Antibody substitutions against a ribosomal subunit interface protein

The target is a ribosomal subunit interface protein from the Parcubacteria group of bacteria. The site lies mainly on its beta strands and adjoining loops, where charged side chains sit beside a hydrophobic patch.

Target sequence: MFSHDIKFKATGIDLPQSIVNYIYDKIGSLKKFLQDLETKGGVDIDVEIGRTTRHHRKGLVYRAECNIVLPGKLLRAAHEDWDVRRCIDEIKKELQQEIKKYMSKIRPQDSNGQRKIRDLRGKL

Starting antibody Fv: VH: QVQLVESGGGVAQPGRSLRLSCAASGFTFDDYFMHWVRQAPGKGLEWVAGIGRNNYYKYYTDSVKGRFTISRDNSRSTLYLDINSLRAEDTAVYYCARLGSSFSSYYLDLWGLGTLVTVSS VL: DIQVTQSPSSLSAFVGDRVTITCRASQGIDKNLNWYQQKPGRAPKLLISSASSLQRGVPSRFTASGSGTHFTLTISSLQPEDFATYYCQQGRTPISLAFGGGTKVDIK

Computed backbone of the complex, before any changes:
């Protein structure tokens, strides 16, 4: 088994299990875009959610952050919202875009794609 | 109790090799990135190497790349630093440290007492 | 690579004085800066994380602030046990760390 579980941390708050499940479902859906890396060495994904201390004047405001550690790159997204589910939705959206950008860098852009992929892997 | 204990330091001649070990206890070792930080006598802290939660992703400062190898054995809760082609400038106290985080700010929240490596010239 | 530079490199002050140490980052790092205390012959100890969050057991005379590229650590009333070297460290990523050069605080 690869060690590619999502590490989740709630800081200074308690979240209902339904929210925790939402986090794992939404962030877990990113793994399909990382499948080649998952089978080689795994991918470390870290999610943390807590209350922001800087904006208490509008009621409960949550901050969520997610980091994905890839070969030679850290992908990071953060969002603040009064709705935890919206925090996670925006983070997932942003990270999916960043994964797409990262994967296009390690793949060739012309018709000789297989040879260029081999060349890039050899340089890692 | 939560602790990191380094071992394997000592006096060595230039060109020789040395293995440093760091035994972790009191926490789930597999959950943490781990680092080595060194401090030459009378000098500041220098980050040397880091490793992810398994042996696939390893990171080094430029001055040790190609000579040092970081590794871990999660079944033994132990971190290693293999130092090859020792040089006088490698003389330092070597600290093992655990990477903690809060809201994507990364810091070394647990340190060992260090092990001294002296390279006699 | 994100470098941090620290000033002053050393200072001397009387017990009860207020001292301030500055750390500057080569590019913006939001609040991802940490402070450590190291007493002679001892391992470093995390003092403040995320620019301003005091670690458990750290006296309230220690305060810190900053964001972006400019950060400060202040000891409001220096005590004899505060004799130490202080380091800042950029904590932007888990895969590359950088320490400032250190500030040695001597009590006179």
């Amino acid at each position: 088994m690869f060690s590619h579980d999502i590490k989740f941390k709630a800081t200074g708050i308690d979240l209902p299990q339904s929210i925790v499940n939402y986090i794992y479902d939404k962030i877990g859906s990113l793994k399909k875009f990382l499948q080649d890396l998952e089978t080689k060495g795994g991918v470390d994904i870290d999610v943390e959610i807590g209350r922001t201390t800087r904006h208490h004047r509008k009621g409960l405001v949550y901050r969520a952050e997610c980091n994905i550690v890839l070969p030679g790159k850290l992908l990071r997204a953060a969002h603040e919202d009064w709705d935890v589910r919206r925090c996670i939705d925006e983070i997932k959206k942003e990270l999916q875009q960043e994964i797409k950008k990262y994967m296009s860098k390690i793949r060739p852009q012309d018709s000789n794609g297989q040879r260029k992929i081999r060349d890039l892997r050899g340089k890692l | 109790q939560v602790q990191l204990v380094e071992s394997g330091g000592g006096v060595a001649q230039p060109g020789r090799s040395l293995r440093l070990s760091c035994a972790a206890s009191g926490f789930t070792f597999d959950d943490y990135f781990m680092h080595w930080v060194r401090q030459a006598p009378g000098k500041g802290l220098e980050w040397v190497a880091g490793i992810g939660r398994n042996n696939y992703y390893k990171y080094y400062t430029d001055s040790v790349k190609g000579r040092f190898t970081i590794s871990r054995d999660n079944s033994r809760s132990t971190l290693y630093l293999d130092i090859n082609s020792l040089r006088a400038e490698d003389t330092a106290v070597y600290y093992c440290a655990r990477l903690g985080s809060s809201f994507s700010s990364y810091y070394l929240d647990l340190w060992g007492l260090g092990t001294l490596v002296t390279v006699s010239s | 690579d994100i470098q941090v530079t620290q000033s002053p490199s050393s200072l001397s002050a009387f017990v009860g004085d207020r001292v301030t140490i500055t750390c500057r980052a080569s590019q913006g790092i939001d609040k991802n800066l940490n402070w450590y205390q190291q007493k002679p012959g001892r391992a470093p100890k995390l003092l403040i994380s995320s620019a301003s969050s005091l670690q458990r057991g750290v006296p309230s005379r220690f305060t810190a602030s900053g964001s972006g590229t400019h950060f400060t650590l202040t000891i409001s009333s220096l005590q004899p046990e505060d004799f130490a070297t202080y380091y800042c460290q950029q904590g932007r990523t888990p895969i590359s760390l950088a320490f400032g050069g250190g500030t040695k605080v001597d009590i006179k």

Numbering is sequential along each chain, and antibody residues are labelled heavy or light. The structures and the direction of every change in binding come from computation, with no measurement to confirm them.

At the start, heavy CDR-H3 lies along the strands near target E48 and E65. Heavy CDR-H2 meets target G41, G42, D44 and D46, while light CDR-L3 faces target L74 and R76. Each step is made from the running best and compared with it.

1. Heavy Y56H with heavy F103K ranks far worse than the start. Heavy Y56 originally rests on target K40 and G41, and heavy F103 lies across target T11, E48, I49, G50, R63 and E65. The variant cannot be placed reliably, so its contacts are unknown. Losing the broad phenylalanine contact is a plausible cause, but the substitutions cannot be separated. Neither is kept.

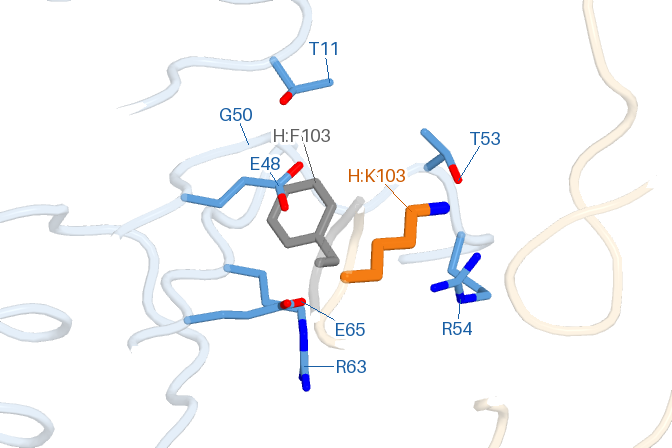
Heavy F103K near target T11, E48, R63 and E65, with the old side chain gray, the new one orange and target residues blue. Only one of the repeated predictions is pictured each time, with dashes for its possible hydrogen bonds; the description keeps to bonds found in a majority of the models.

2. Heavy F33Q with light R92D is predicted to boost binding. Light R92 puts a positive charge beside target R76, whereas aspartate forms a salt bridge there and keeps the backbone hydrogen bond. In CDR-H1, glutamine only grazes target D44 and V69, where phenylalanine packed, and heavy D31 loses its salt bridge to target K7. The charge reversal is the likelier source of the gain, though it is not tested alone. Both substitutions carry forward.

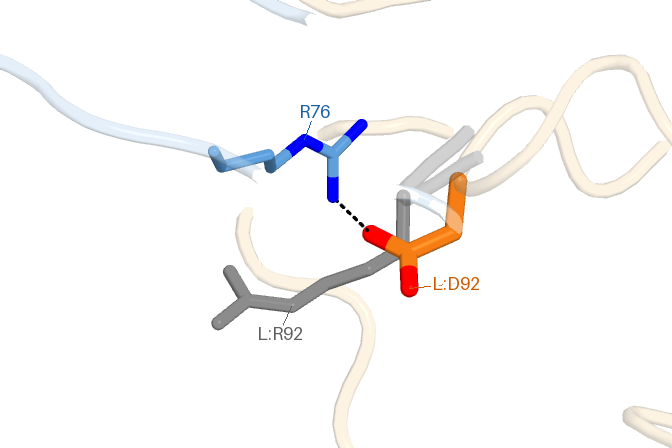
Light R92D beside target R76.

3. Heavy Y57L ranks better. This CDR-H2 tyrosine contacts target L37, V43 and P71 and hydrogen bonds to the L37 backbone. Leucine gives up that bond and settles against target V43, V69 and P71, while light I95 gains contact with target V69 and L74. A branched, nonpolar side chain seems to fit this hydrophobic patch well, and it joins the running best.

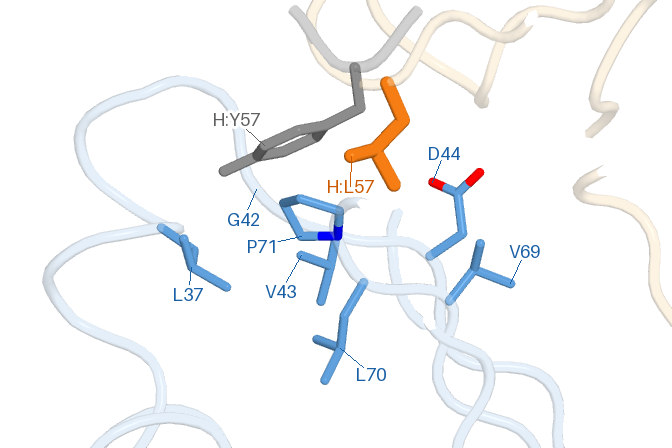
Heavy Y57L among target L37, V43, V69 and P71.

4. Light I95Q leaves predicted binding about unchanged. The CDR-L3 isoleucine lies against target V69, K73 and L74. Glutamine keeps the V69 contact and hydrogen bonds to the backbone of target L70 and K73, but light P94 loses target L74. The new polar bonds may simply offset the lost packing. Isoleucine stays.

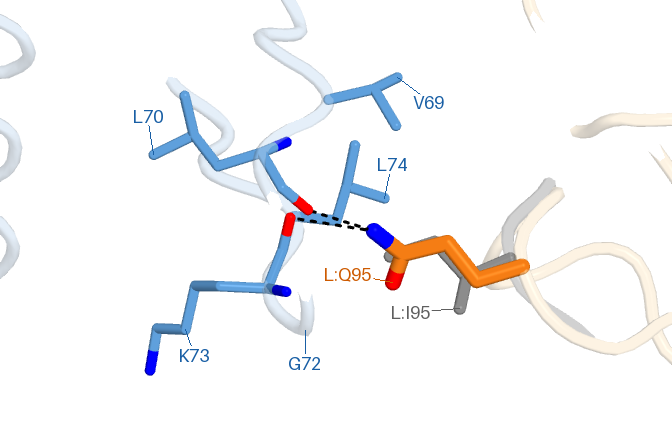
Light I95Q beside target V69, L70, K73 and L74.

5. Heavy R53Y with light P94S is predicted to diminish binding. In CDR-H2, tyrosine replaces arginine's salt bridge to target D46 with a hydrogen bond. In CDR-L3, serine scarcely reaches target V69 and L74, which proline covered, and light I95 loses both too. Either the lost charge pairing or the thinner hydrophobic cover could be responsible, and the pair is dropped.

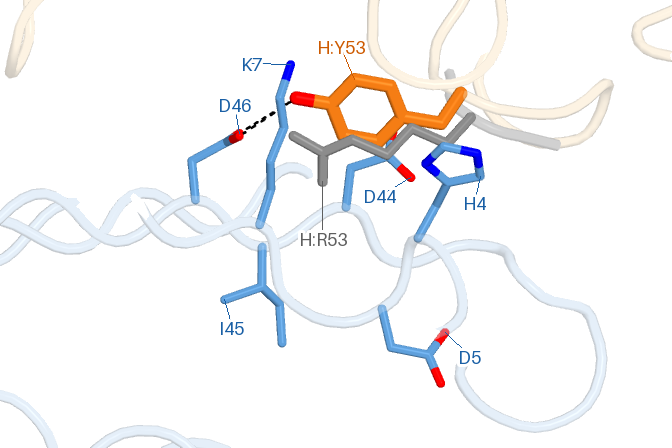
Heavy R53Y near target K7, D44 and D46.

6. With heavy L57S, the design ranks far worse. Leucine's contacts with target V43, V69 and P71 shrink to a faint touch on V69, which light I95 also loses. Serine is probably too small and polar for the patch. Because the substitution comes alone, it is good evidence that packing here matters in the model. Leucine is retained.

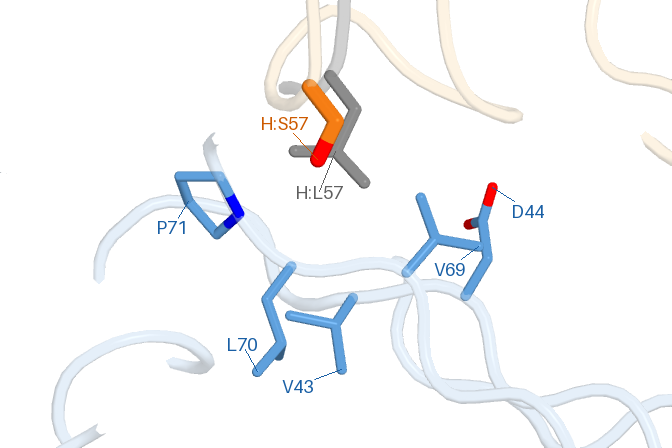
Heavy L57S facing target V43, V69 and P71.

7. Heavy Y106H ranks about the same. The CDR-H3 tyrosine hydrogen bonds to target N67, whereas histidine merely brushes target R76. The backbone of heavy F103 picks up a bond to target N67, which may compensate. The running best keeps tyrosine.

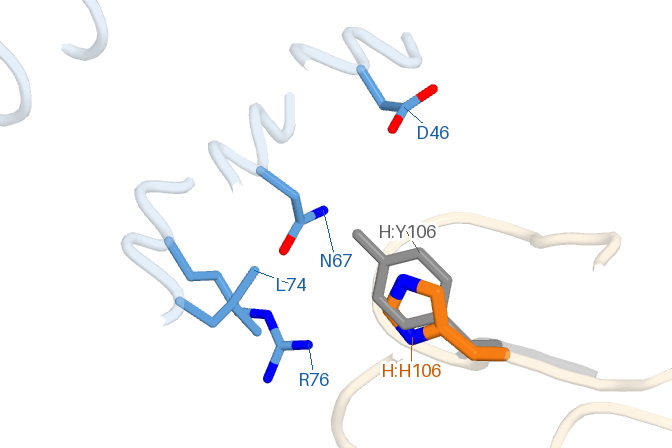
Heavy Y106H near target N67 and R76.

8. Together, heavy D31Q and heavy N54D rank worse. Heavy D31 in CDR-H1 makes only marginal contact, and glutamine adds a backbone hydrogen bond to target K7. Heavy N54 in CDR-H2 bonds to the backbone of target G41 and G42, but aspartate keeps only the G42 bond. Aspartate lacks asparagine's amide donor, which may account for the loss, although removing a negative charge near target K7 could also matter. Neither is kept.

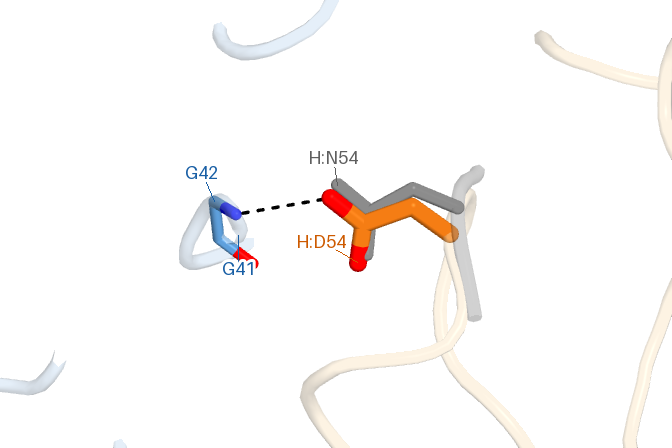
Heavy N54D beside target G41 and G42.

9. Heavy S101L with heavy S104G is predicted to boost binding. Both CDR-H3 positions keep their backbone hydrogen bonds, the first to target K9 and the second to target E65 and R76. Leucine adds packing against target D46 and N67, while glycine gives up serine's packing on target R76. Heavy L57 also spreads onto target G42, D44 and L70, although heavy Y106 loses its bond to target N67. The added packing may outweigh these losses, but the credit belongs to the pair, and both carry forward.

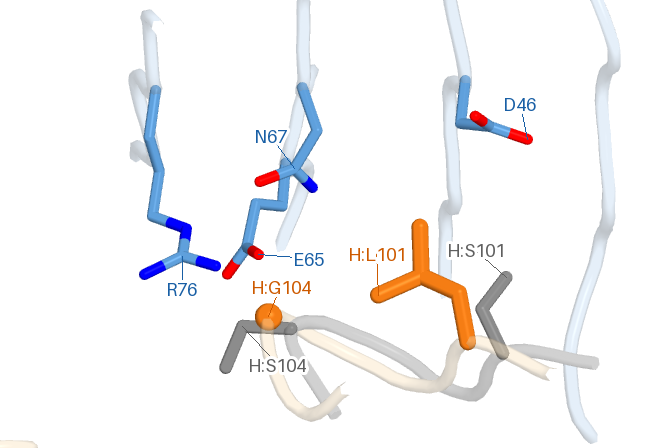
Heavy S101L and S104G with target D46, E65, N67 and R76.

10. Heavy G100E with light T93N makes little difference to the ranking. The CDR-H3 glycine has no stable contact, while glutamate forms salt bridges with target K7 and K9. Asparagine firms up threonine's slight contact with target L74. Meanwhile heavy D31 loses packing on target K7, and heavy Y59 and Y60 lose target L124, perhaps cancelling the gains. The pair is not adopted.

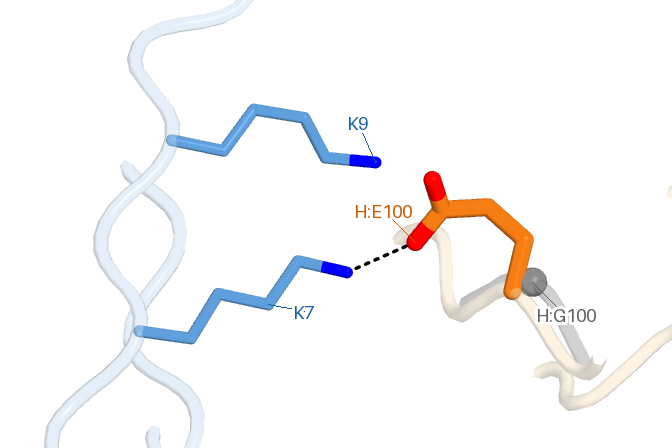
Heavy G100E near target K7 and K9.

11. Heavy G104Y with light I95D ranks far worse. Beforehand, the glycine backbone bonds to target E65 and R76, and the isoleucine covers target G72, K73 and L74. No dependable arrangement emerges for the variant. Tyrosine might crowd the strands, or aspartate might be poorly tolerated against a nonpolar surface, but there are no contacts to decide between these ideas. Both are discarded.

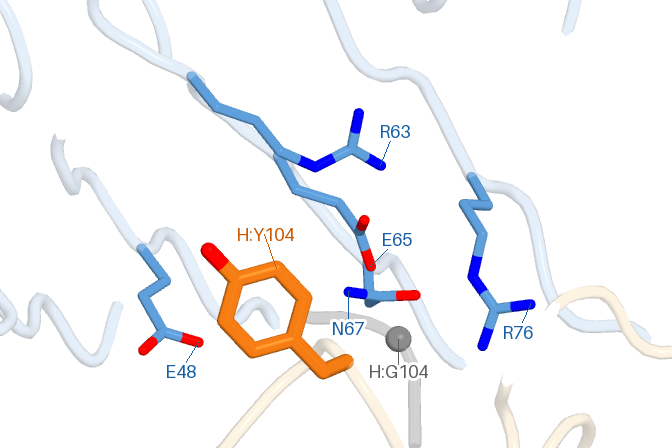
Heavy G104Y, laid onto the earlier design's pose, near target E65, N67 and R76.

12. Heavy R53Q with light N32Y is predicted to diminish binding. Glutamine holds on to target D44 but loses arginine's salt bridge to target D46 and its packing on target K7. The CDR-L1 tyrosine makes fuller contact with target R76 than asparagine does, while heavy Y59 loses target V69 and L70. As in step 5, a worse rank accompanies loss of the salt bridge, which suggests that it matters, though neither step isolates it. The running best stands.

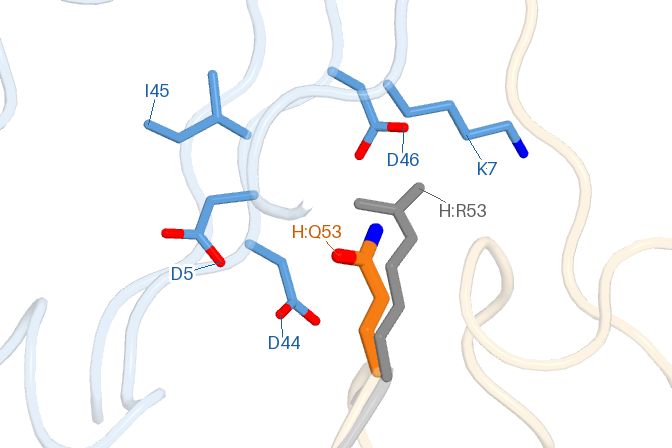
Heavy R53Q beside target K7, D44 and D46.

13. Heavy Y56K ranks about level with the running best. Tyrosine lies along target K40, G41 and G42, while lysine keeps G42 and hydrogen bonds to the backbone of target E38. Heavy N54 loses its hold on target G41. An aromatic ring thus appears dispensable here when a long side chain finds another partner. Tyrosine stays.

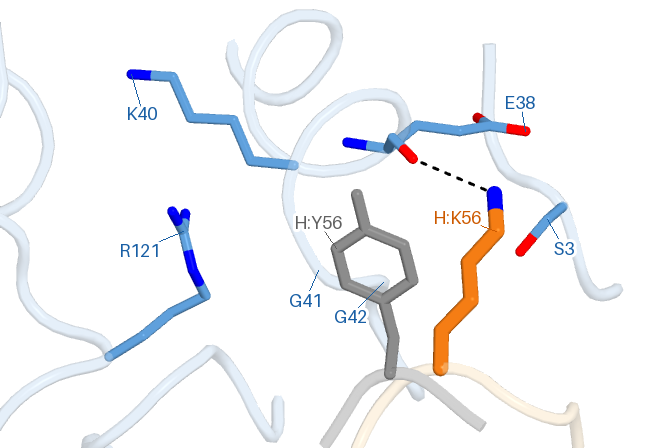
Heavy Y56K near target E38, K40, G41 and G42.

14. Heavy Y56A with heavy Y106R is predicted to diminish binding greatly. Of tyrosine's contacts, alanine retains only target G41. Arginine still lies against target L74, but it may bring an unwelcome positive charge near target R76. Heavy L57 loses target L70 and heavy L101 loses target N67, and new hydrogen bonds elsewhere apparently do not compensate. Either substitution could be responsible, and neither is kept.

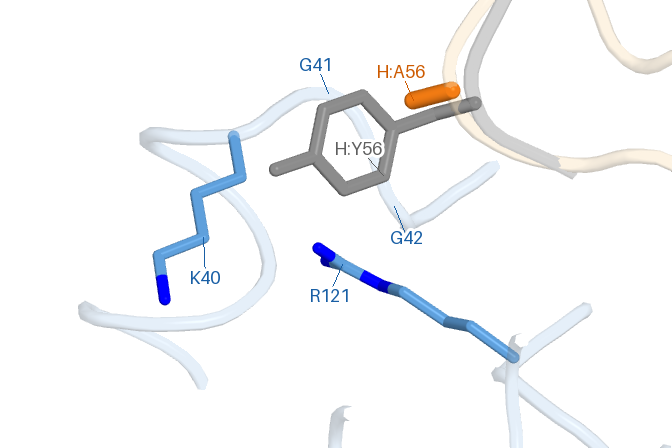
Heavy Y56A beside target K40, G41 and G42.

15. Heavy F103I with heavy Y106G ranks far worse. The antibody shifts on the target: isoleucine keeps the backbone bond to target E48 but trades target I49, G50 and R63 for D46, V47, E65 and C66. Glycine loses tyrosine's contact with target L74, and heavy L101 loses target K9 and D46. Removing both rings probably unseats CDR-H3, and the pair is dropped.

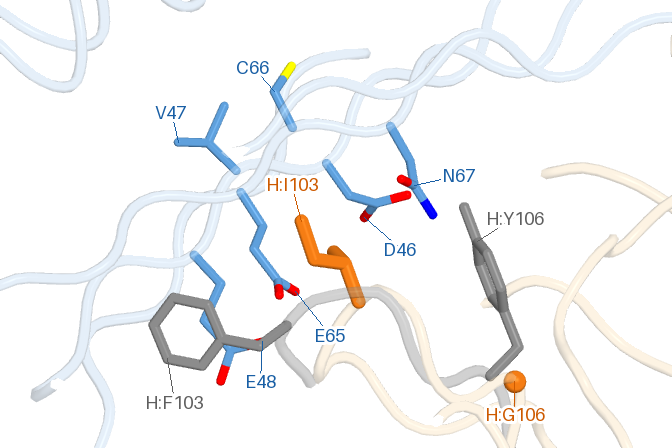
Heavy F103I and Y106G, with the old binder laid onto the new pose, near target D46, E48, E65 and N67.

16. Heavy Y56D with heavy S102P is predicted to diminish binding sharply. Aspartate retains only target G42, and heavy N54 loses target G41, but similar losses are tolerated in step 13. Proline, like the serine before it, hardly meets the target, so the contacts do not explain so large a drop. The new charge or a constrained CDR-H3 backbone may contribute. Neither substitution is kept.

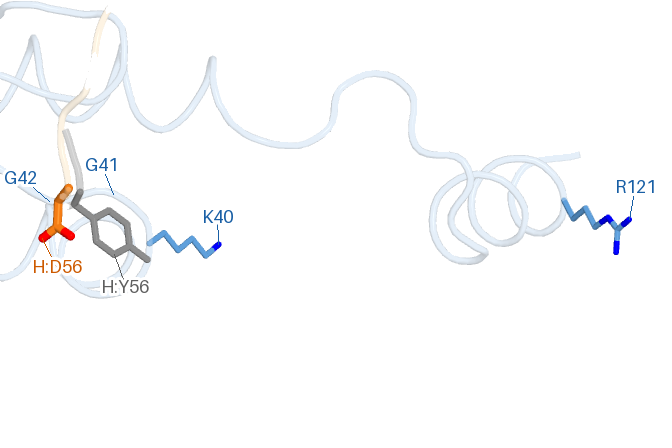
Heavy Y56D near target K40, G41 and G42.

The overall best is the design from step 9, carrying heavy F33Q, Y57L, S101L and S104G with light R92D. It ranks far better than the start, and its interface is modelled with confidence.

Final sequence: VH: QVQLVESGGGVAQPGRSLRLSCAASGFTFDDYQMHWVRQAPGKGLEWVAGIGRNNYLKYYTDSVKGRFTISRDNSRSTLYLDINSLRAEDTAVYYCARLGLSFGSYYLDLWGLGTLVTVSS VL: DIQVTQSPSSLSAFVGDRVTITCRASQGIDKNLNWYQQKPGRAPKLLISSASSLQRGVPSRFTASGSGTHFTLTISSLQPEDFATYYCQQGDTPISLAFGGGTKVDIK

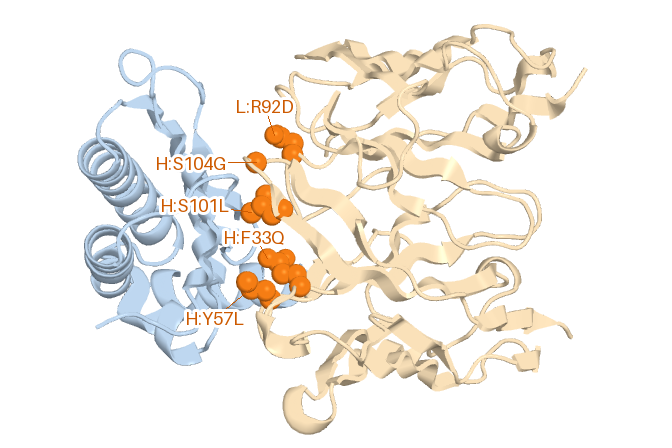
The final complex, with the target pale blue, the binder pale orange and side chains that differ from the start as orange spheres.

The predictions favor nonpolar cover for target V43, V69, P71 and L74. Leucine at heavy 57 has the clearest support, with light P94 and I95 alongside it. They also favor complementary charges, with heavy R53 against target D46 and light D92 against target R76. Along the strands, the preferred CDR-H3 combines backbone hydrogen bonds with leucine at heavy 101, an aromatic ring at heavy 103 and glycine at heavy 104. These charge and CDR-H3 preferences rest on paired substitutions.

There is some latitude, since heavy K56, heavy H106 and light Q95 are each tolerated, but extra polar contacts do not guarantee a predicted gain. The clearest thing to avoid is a small polar residue at heavy 57. With less certainty, the predictions also argue against short side chains at heavy 56, aspartate at heavy 54 or light 95, and stripping CDR-H3 of its aromatic rings.